The target was a diguanylate cyclase from Kordiimonadales, and the binder was a 67-residue minibinder.

Target sequence: MSVGRDTAVRDSLTGLRNMLSFEDLAEVMFANLQRRARQAVFARVEIANLKAVRATEGDEAADTLVRAVASILALHSRASDVLARVSDGAFALLMTDMDPSFVNTYFAHLMTRLEAAEVSTPNGVVRAVLNAGVSVSREGSVEDRLAHAHELAADARHMGPGKHQIELVVTE

Starting binder sequence: MKLIYKPLDLKLDPKWYQKLSDETFEAWVNGDYKKFKRLHKKYLKEMKKVEKELGFKFDPYKIVPND

The two are predicted to dock like this:
């Protein structure tokens, strides 16, 4: 009997890692960064309009849009980074060895690249609306960093379409 | 304590600066670390030059205290 490691590790729609695989790998990588006194860069990227697209254009269109976003994220991530789909329209990233002075530049360009994510439907072209939250820190746990990135993505969503927010967390 | 990076608005920057930051981004993504280091150093140097001309200190994080 064969249970594919792909289904235990990979998201079937996108081929990206799933949440559990992301967390397992991130635990090892974050611990290593913390031992080296390096800041980790955790991010959450959300397709803000995915629910609406699924409702109005159907599952196939929504799934195509998810794959388009996943492809752009993969194209602009290095092999050493960790990229996962963590829910229907949300992705997690861990950027390794990214200097804090480059974080702002990286995400500004990444968000611009993500504007290209789209799907053709009988009603026309629908583009993804992206929001992101980025937690920069060497403190806490993977859970803490993902929760912080999630909070920031939610804050960015309230600020408007295509917005992202980045915070550095330091020990007091 | 949490410090906020103020997001860059690439469309408002001069074209040469946009081009330099874009090339730096591409070099990082492509794993061309020699080129990345050179371009990123140049990017940071240009920010310091603007600081001297305008009389204020650039924070490459653009961090503000979170109330």
């Amino acid at each position: 009997m064969s249970v594919g490691r792909d289904t235990a590790v990979r998201d079937s729609l996108t081929g990206l890692r799933n949440m559990l695989s992301f967390e397992d790998l991130a635990e090892v990588m974050f611990a290593n960064l913390q031992r080296r006194a390096r800041q980790a860069v955790f991010a959450r990227v959300e397709i803000a309009n995915l629910k609406a697209v699924r409702a109005t254009e159907g599952d196939e269109a929504a799934d195509t849009l998810v794959r388009a976003v996943a492809s752009i994220l993969a194209l602009h991530s290095r092999a050493s980074d960790v990229l996962a789909r963590v829910s229907d329209g949300a992705f997690a990233l861990l950027m390794t060895d990214m200097d804090p002075s480059f974080v702002n530049t990286y995400f500004a360009h990444l968000m611009t690249r993500l504007e290209a994510a789209e799907v053709s439907t009988p009603n026309g072209v629908v583009r993804a609306v992206l929001n992101a939250g980025v937690s920069v820190s060497r403190e806490g746990s993977v859970e803490d960093r993902l929760a912080h990135a999630h909070e920031l993505a939610a804050d960015a969503r309230h600020m408007g379409p295509g917005k992202h927010q980045i915070e550095l967390v330091v020990t007091e | 304590m949490k410090l906020i990076y103020k997001p860059l608005d690439l469309k408002l920057d001069p074209k040469w600066y946009q081009k330099l930051s874009d090339e730096t981004f591409e070099a990082w993504v492509n794993g061309d670390y020699k080129k990345f280091k050179r371009l990123h150093k140049k990017y940071l140097k240009e920010m310091k030059k603007v600081e001297k001309e305008l009389g204020f200190k650039f924070d490459p994080y653009k961090i503000v205290p979170n109330d």

All structures and binding effects described here were predicted by a model, and none was measured experimentally.

The first design changed W to Q at position 28 of the binder, and predicted affinity fell sharply relative to the parent sequence. W28, in the binder's first helix, had rested against target residues R78, M98, F102 and Y106. With glutamine there, no reliable binding arrangement was found. The broad indole ring probably filled this largely hydrophobic site in a way that a smaller, polar amide could not.

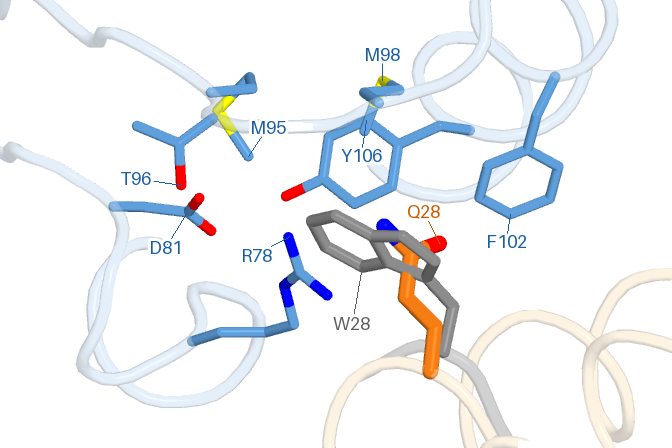
W to Q at position 28, overlaid on the parent complex near target R78, M98, F102 and Y106, with the old side chain in gray, the new one in orange and target residues in blue. Each close-up shows one of several predicted models, with close polar atoms joined by dashes; the discussion ignores those that don't recur across predictions.

For V to Q at position 29, the predicted binding outlook was negative. Both side chains touched target H76 from the first helix, so no lost contact accounted for the decline. A compact, nonpolar valine may have suited this spot better than a flexible glutamine that found no hydrogen-bonding partner on the target.

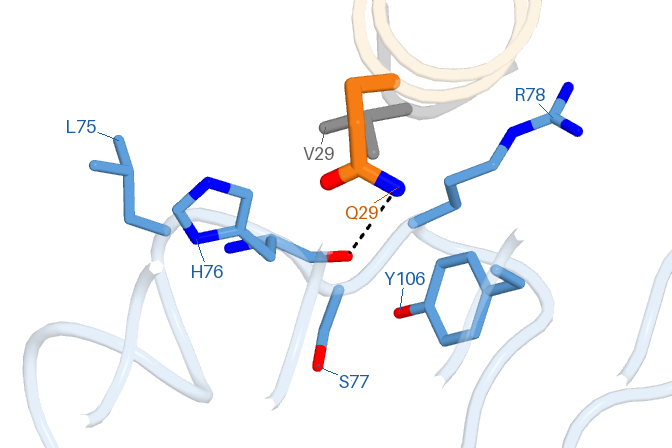
V to Q at position 29, with target L75, H76, S77, R78 and Y106.

Changing Y to H at position 61 appeared to have little effect on predicted binding. In the binder's second strand, Y61 had lain against target S101, whereas histidine only grazed target N104. Elsewhere, binder K2 gained a salt bridge to target E167, and binder Y5 and P7 reached target L168 and H164, respectively. These gains may have offset the loss, or the tyrosine may have contributed little. The mutation was not kept.

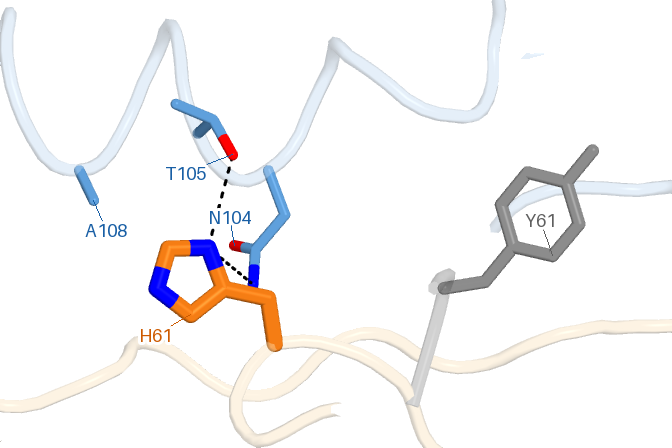
Y to H at position 61, with the parent binder overlaid on the new complex near target N104, T105 and A108.

For this binder, H to F at position 40 was predicted to help binding. H40, in the second helix, had hydrogen-bonded to target S101 and touched target F102. Phenylalanine gave up the hydrogen bond but packed against both residues. Binder Y5 also gained contact with target L168, while binder T24 lost contact with F102. A nonpolar ring beside the aromatic F102 was apparently worth more than the polar interaction, and this design became the parent sequence.

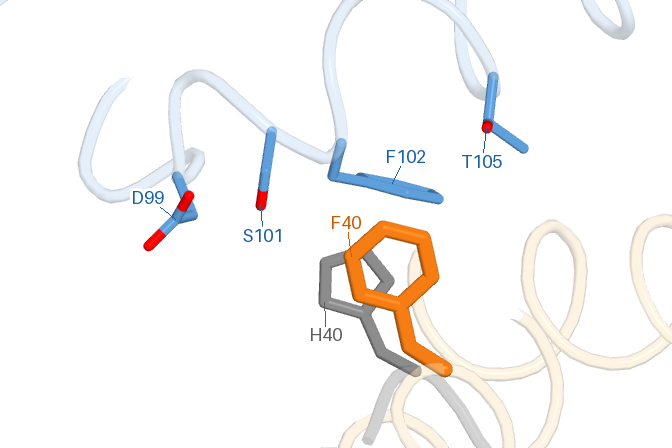
H to F at position 40, with target D99, S101, F102 and T105.

According to the structural model, D to A at position 22 decreased binding. D22, in the first helix, had contacted target H109 and formed a salt bridge with target R113. Alanine was left with a backbone hydrogen bond to H109, and binder Y5 lost contact with target E167. Removing the negative charge beside R113 was the likeliest cause of the decline.

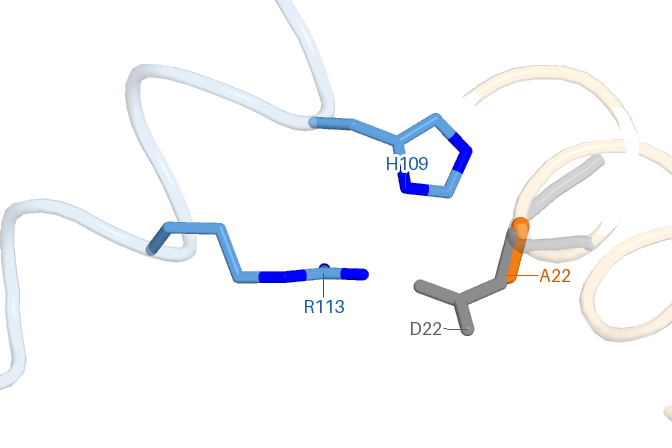
D to A at position 22, with target H109 and R113.

The design combining D to A at position 22 with W to Q at position 28 showed much poorer predicted binding. It removed both the acid facing target R113 and the ring lying against target M98, F102 and Y106, and the model could not place the binder with confidence. Each mutation had already been unfavorable alone, so the result was consistent with the earlier ones.

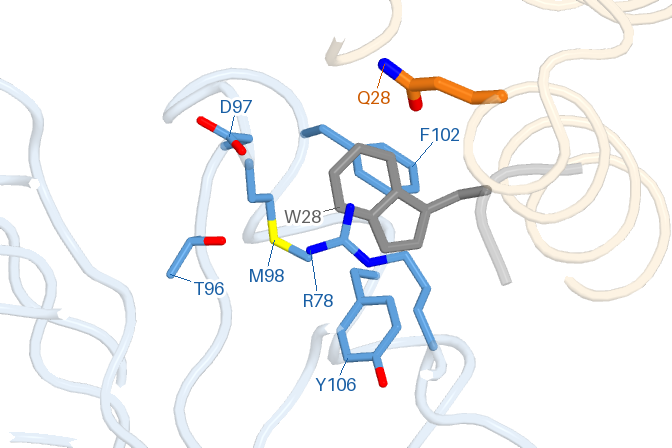
W to Q at position 28 in the double mutant, overlaid on the parent complex near target R78, M98, F102 and Y106.

The next design changed M to R at position 47 and P to T at position 60, and predicted affinity increased relative to the parent sequence. M47, in the second helix, had made no consistent contact, while arginine just reached target T105. In the loop that followed, threonine lost the marginal contact of P60 with target N104, but the neighboring binder residue D59 gained a hydrogen bond to N104. Binder P7 met target H164, and binder Y5 lost its interactions with target P100, V103 and E167. Replacing proline may have freed the loop to adjust, although the gain could not be assigned to either mutation alone. Both joined F40 in the new parent sequence.

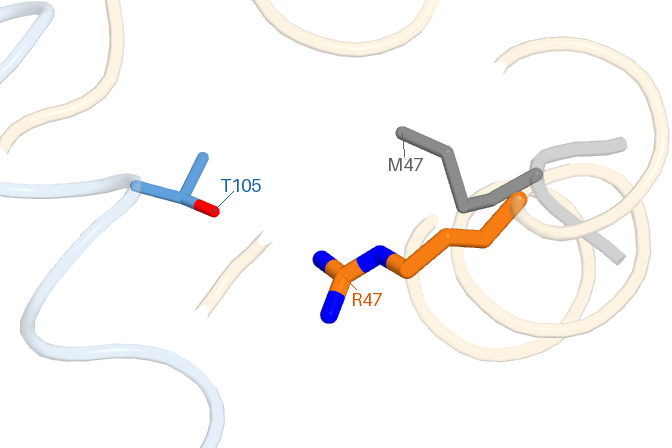
M to R at position 47 in the double mutant, with target T105.

For Q to L at position 18, the predicted outlook was strongly negative. Neither side chain made a consistent contact with the target from this site in the first helix, and the contacts did not explain the result. An indirect effect on the binder's own structure was possible.

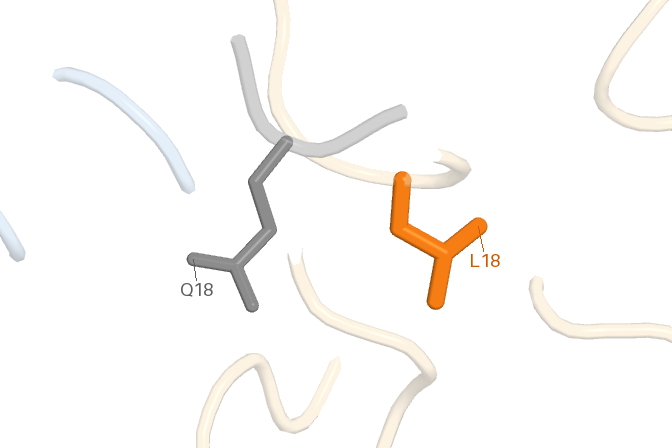
Q to L at position 18, with the parent binder overlaid on the new complex and no target residue near enough to be drawn.

Pairing W to Q at position 28 with K to E at position 62 appeared to impair predicted binding severely. No dependable complex was obtained. In the parent sequence, W28 touched target D97 as well as R78, M98, F102 and Y106, whereas K62, in the second strand, had no stable partner on the target. Loss of the tryptophan was probably sufficient for the decline, leaving the effect of the charge reversal unknown.

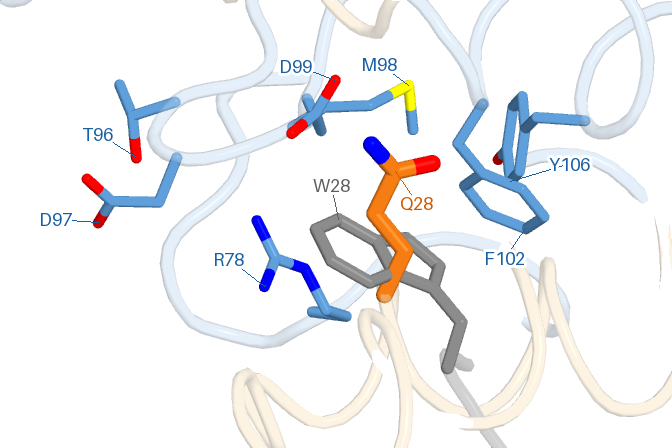
W to Q at position 28 in the design also mutated at position 62, overlaid on the parent complex near target R78, D97, M98, F102 and Y106.

W to Q at position 28 together with I to E at position 63 was predicted to hinder binding greatly. The binder's placement was again uncertain. I63 had touched target L168 in the starting design but had no regular contact in the current parent sequence. The missing tryptophan was therefore the more plausible cause, and the added glutamate could not be judged separately.

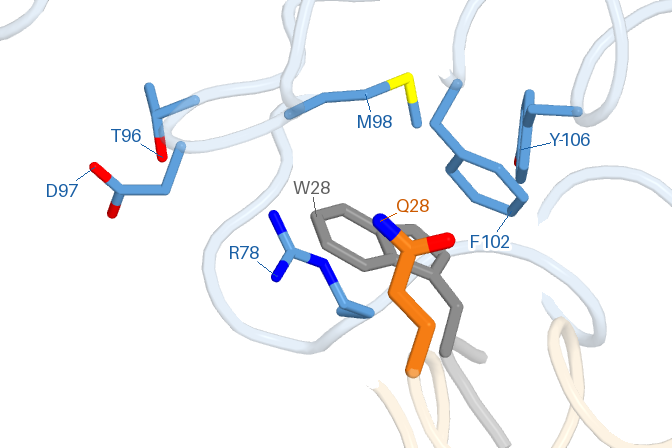
W to Q at position 28 in the design also mutated at position 63, overlaid on the parent complex near target R78, D97, M98, F102 and Y106.

In the structural model, I to M at position 4 combined with D to L at position 22 decreased binding. In the first strand, methionine kept the contacts of isoleucine with target Q165 and E167. Leucine still touched target H109 but could not form the salt bridge to R113. Elsewhere, binder Y5 regained a hydrogen bond to the backbone of target P100, and binder P7 lost target H164. The two mutations were not separated, but this result and the earlier alanine design both suggested that charge mattered at position 22.

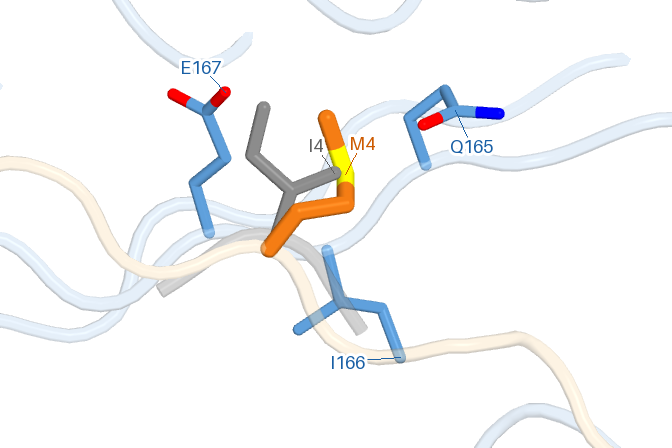
I to M at position 4 in the double mutant, with target Q165, I166 and E167.

The design with R to H at position 47 showed poorer predicted binding. The shorter histidine lost the light contact of arginine with target T105, although binder Y5 recovered its hydrogen bond to the target P100 backbone. Arginine's reach or positive charge may have been useful, since methionine had not engaged the target either, but so faint a contact was only a partial explanation.

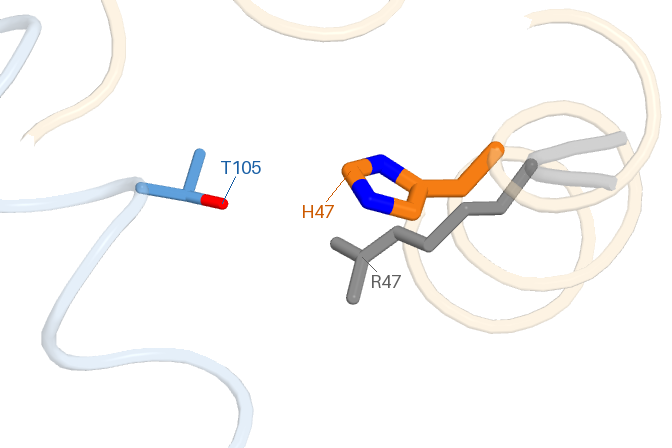
R to H at position 47, with target T105.

With F to M at position 25, predicted affinity fell far below that of the parent sequence. From the first helix, F25 had nestled among target H76, Y106, H109, L110 and R113. Methionine kept Y106 and H109 and reached F102, but lost the others. Binder D22 also lost its packing against H109 and binder E26 its salt bridge to R113, while binder F40 gained target T105. The rigid, flat ring seemed both to fill this site and to position the nearby acids, which a flexible hydrophobic chain did less well.

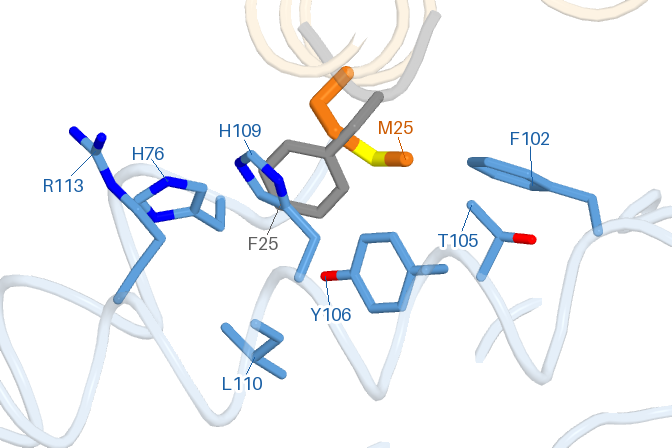
F to M at position 25, with target H76, F102, Y106, H109, L110 and R113.

For Y to L at position 17 combined with W to Q at position 28, the predicted outlook was negative. Position 17, in the first helix, had no persistent target contact with either residue. This time a complex was resolved, in which Q28 hydrogen-bonded to the backbone of target D97 and touched M98 and Y106, but lost R78 and F102. Binder D22 gained a hydrogen bond to target H109, and binder T24 met F102. These new interactions apparently did not make up for the area that the indole had covered.

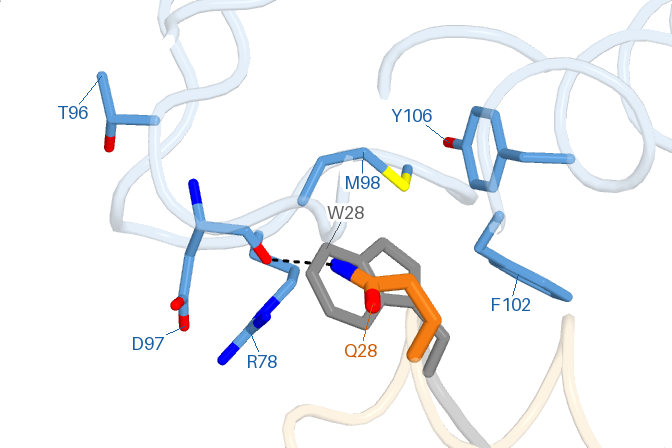
W to Q at position 28 in the design also mutated at position 17, with target R78, D97, M98, F102 and Y106.

W to Q at position 28, applied alone to the current parent sequence, appeared to impair predicted binding severely. The model found no trustworthy placement, so the mutations carried at positions 40, 47 and 60 had not relieved the dependence on tryptophan. Comparison with the preceding design suggested that L17 had softened the loss, though its lack of target contacts left the reason unclear.

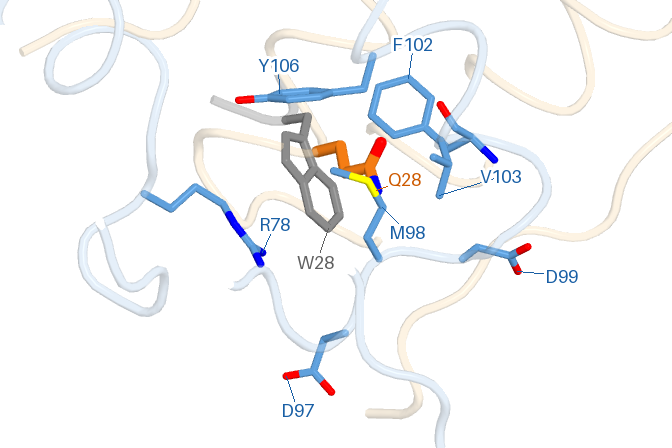
W to Q at position 28, overlaid on the parent complex near target R78, D97, M98, F102, V103 and Y106.

For this binder, D to S at position 59 was predicted to be roughly binding-neutral. Serine lost the loop's hydrogen bond to target N104, while binder Y5 regained its bond to the target P100 backbone. Either the exchange was about even or the D59 bond was worth little, which cast doubt on it as the source of the earlier gain at positions 47 and 60. The parent sequence was retained.

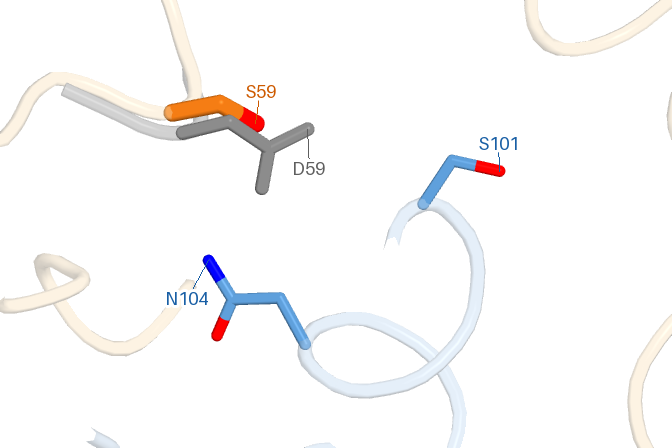
D to S at position 59, with target S101 and N104.

The best design overall carried H to F at position 40, M to R at position 47 and P to T at position 60. Its predicted binding was far better than that of the starting design, and its interface was modelled with confidence.

Final binder sequence: MKLIYKPLDLKLDPKWYQKLSDETFEAWVNGDYKKFKRLFKKYLKERKKVEKELGFKFDTYKIVPND

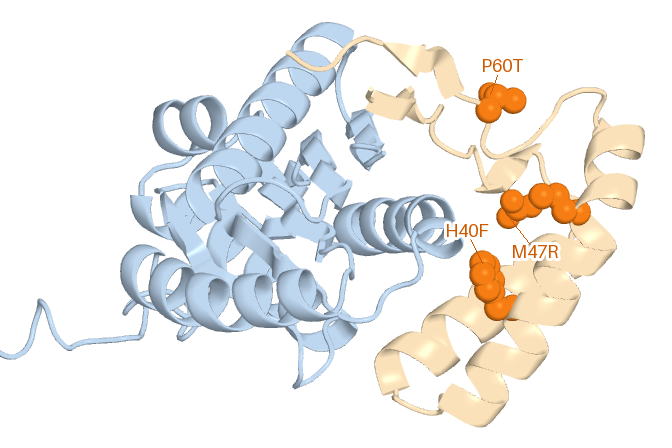
The final complex, with the target in pale blue, the binder in pale orange and the side chains that differ from the start as orange spheres.

Taken together, the predictions favored large aromatic side chains at the center of the binder's helical face: W28 against target R78, M98, F102 and Y106, and F25 among target H76, Y106, H109, L110 and R113. They also favored a nonpolar ring at position 40 beside target F102, valine at position 29 against target H76, and an acid at position 22, which joined binder E26 in pairing with target R113. R47 and T60 were favored as a pair, with arginine preferred to histidine at position 47. The binder's N-terminal segment completed the interface, with M1, L3 and Y5 forming backbone hydrogen bonds to target V170, L168 and I166, although those binder residues were never mutated.

Positions 59 and 61 tolerated the substitutions tried. The predictions argued most strongly against giving up the rings at positions 25 and 28 and, for reasons the contacts did not reveal, against leucine at position 18. They also disfavored a nonpolar residue at position 22 and glutamine at position 29.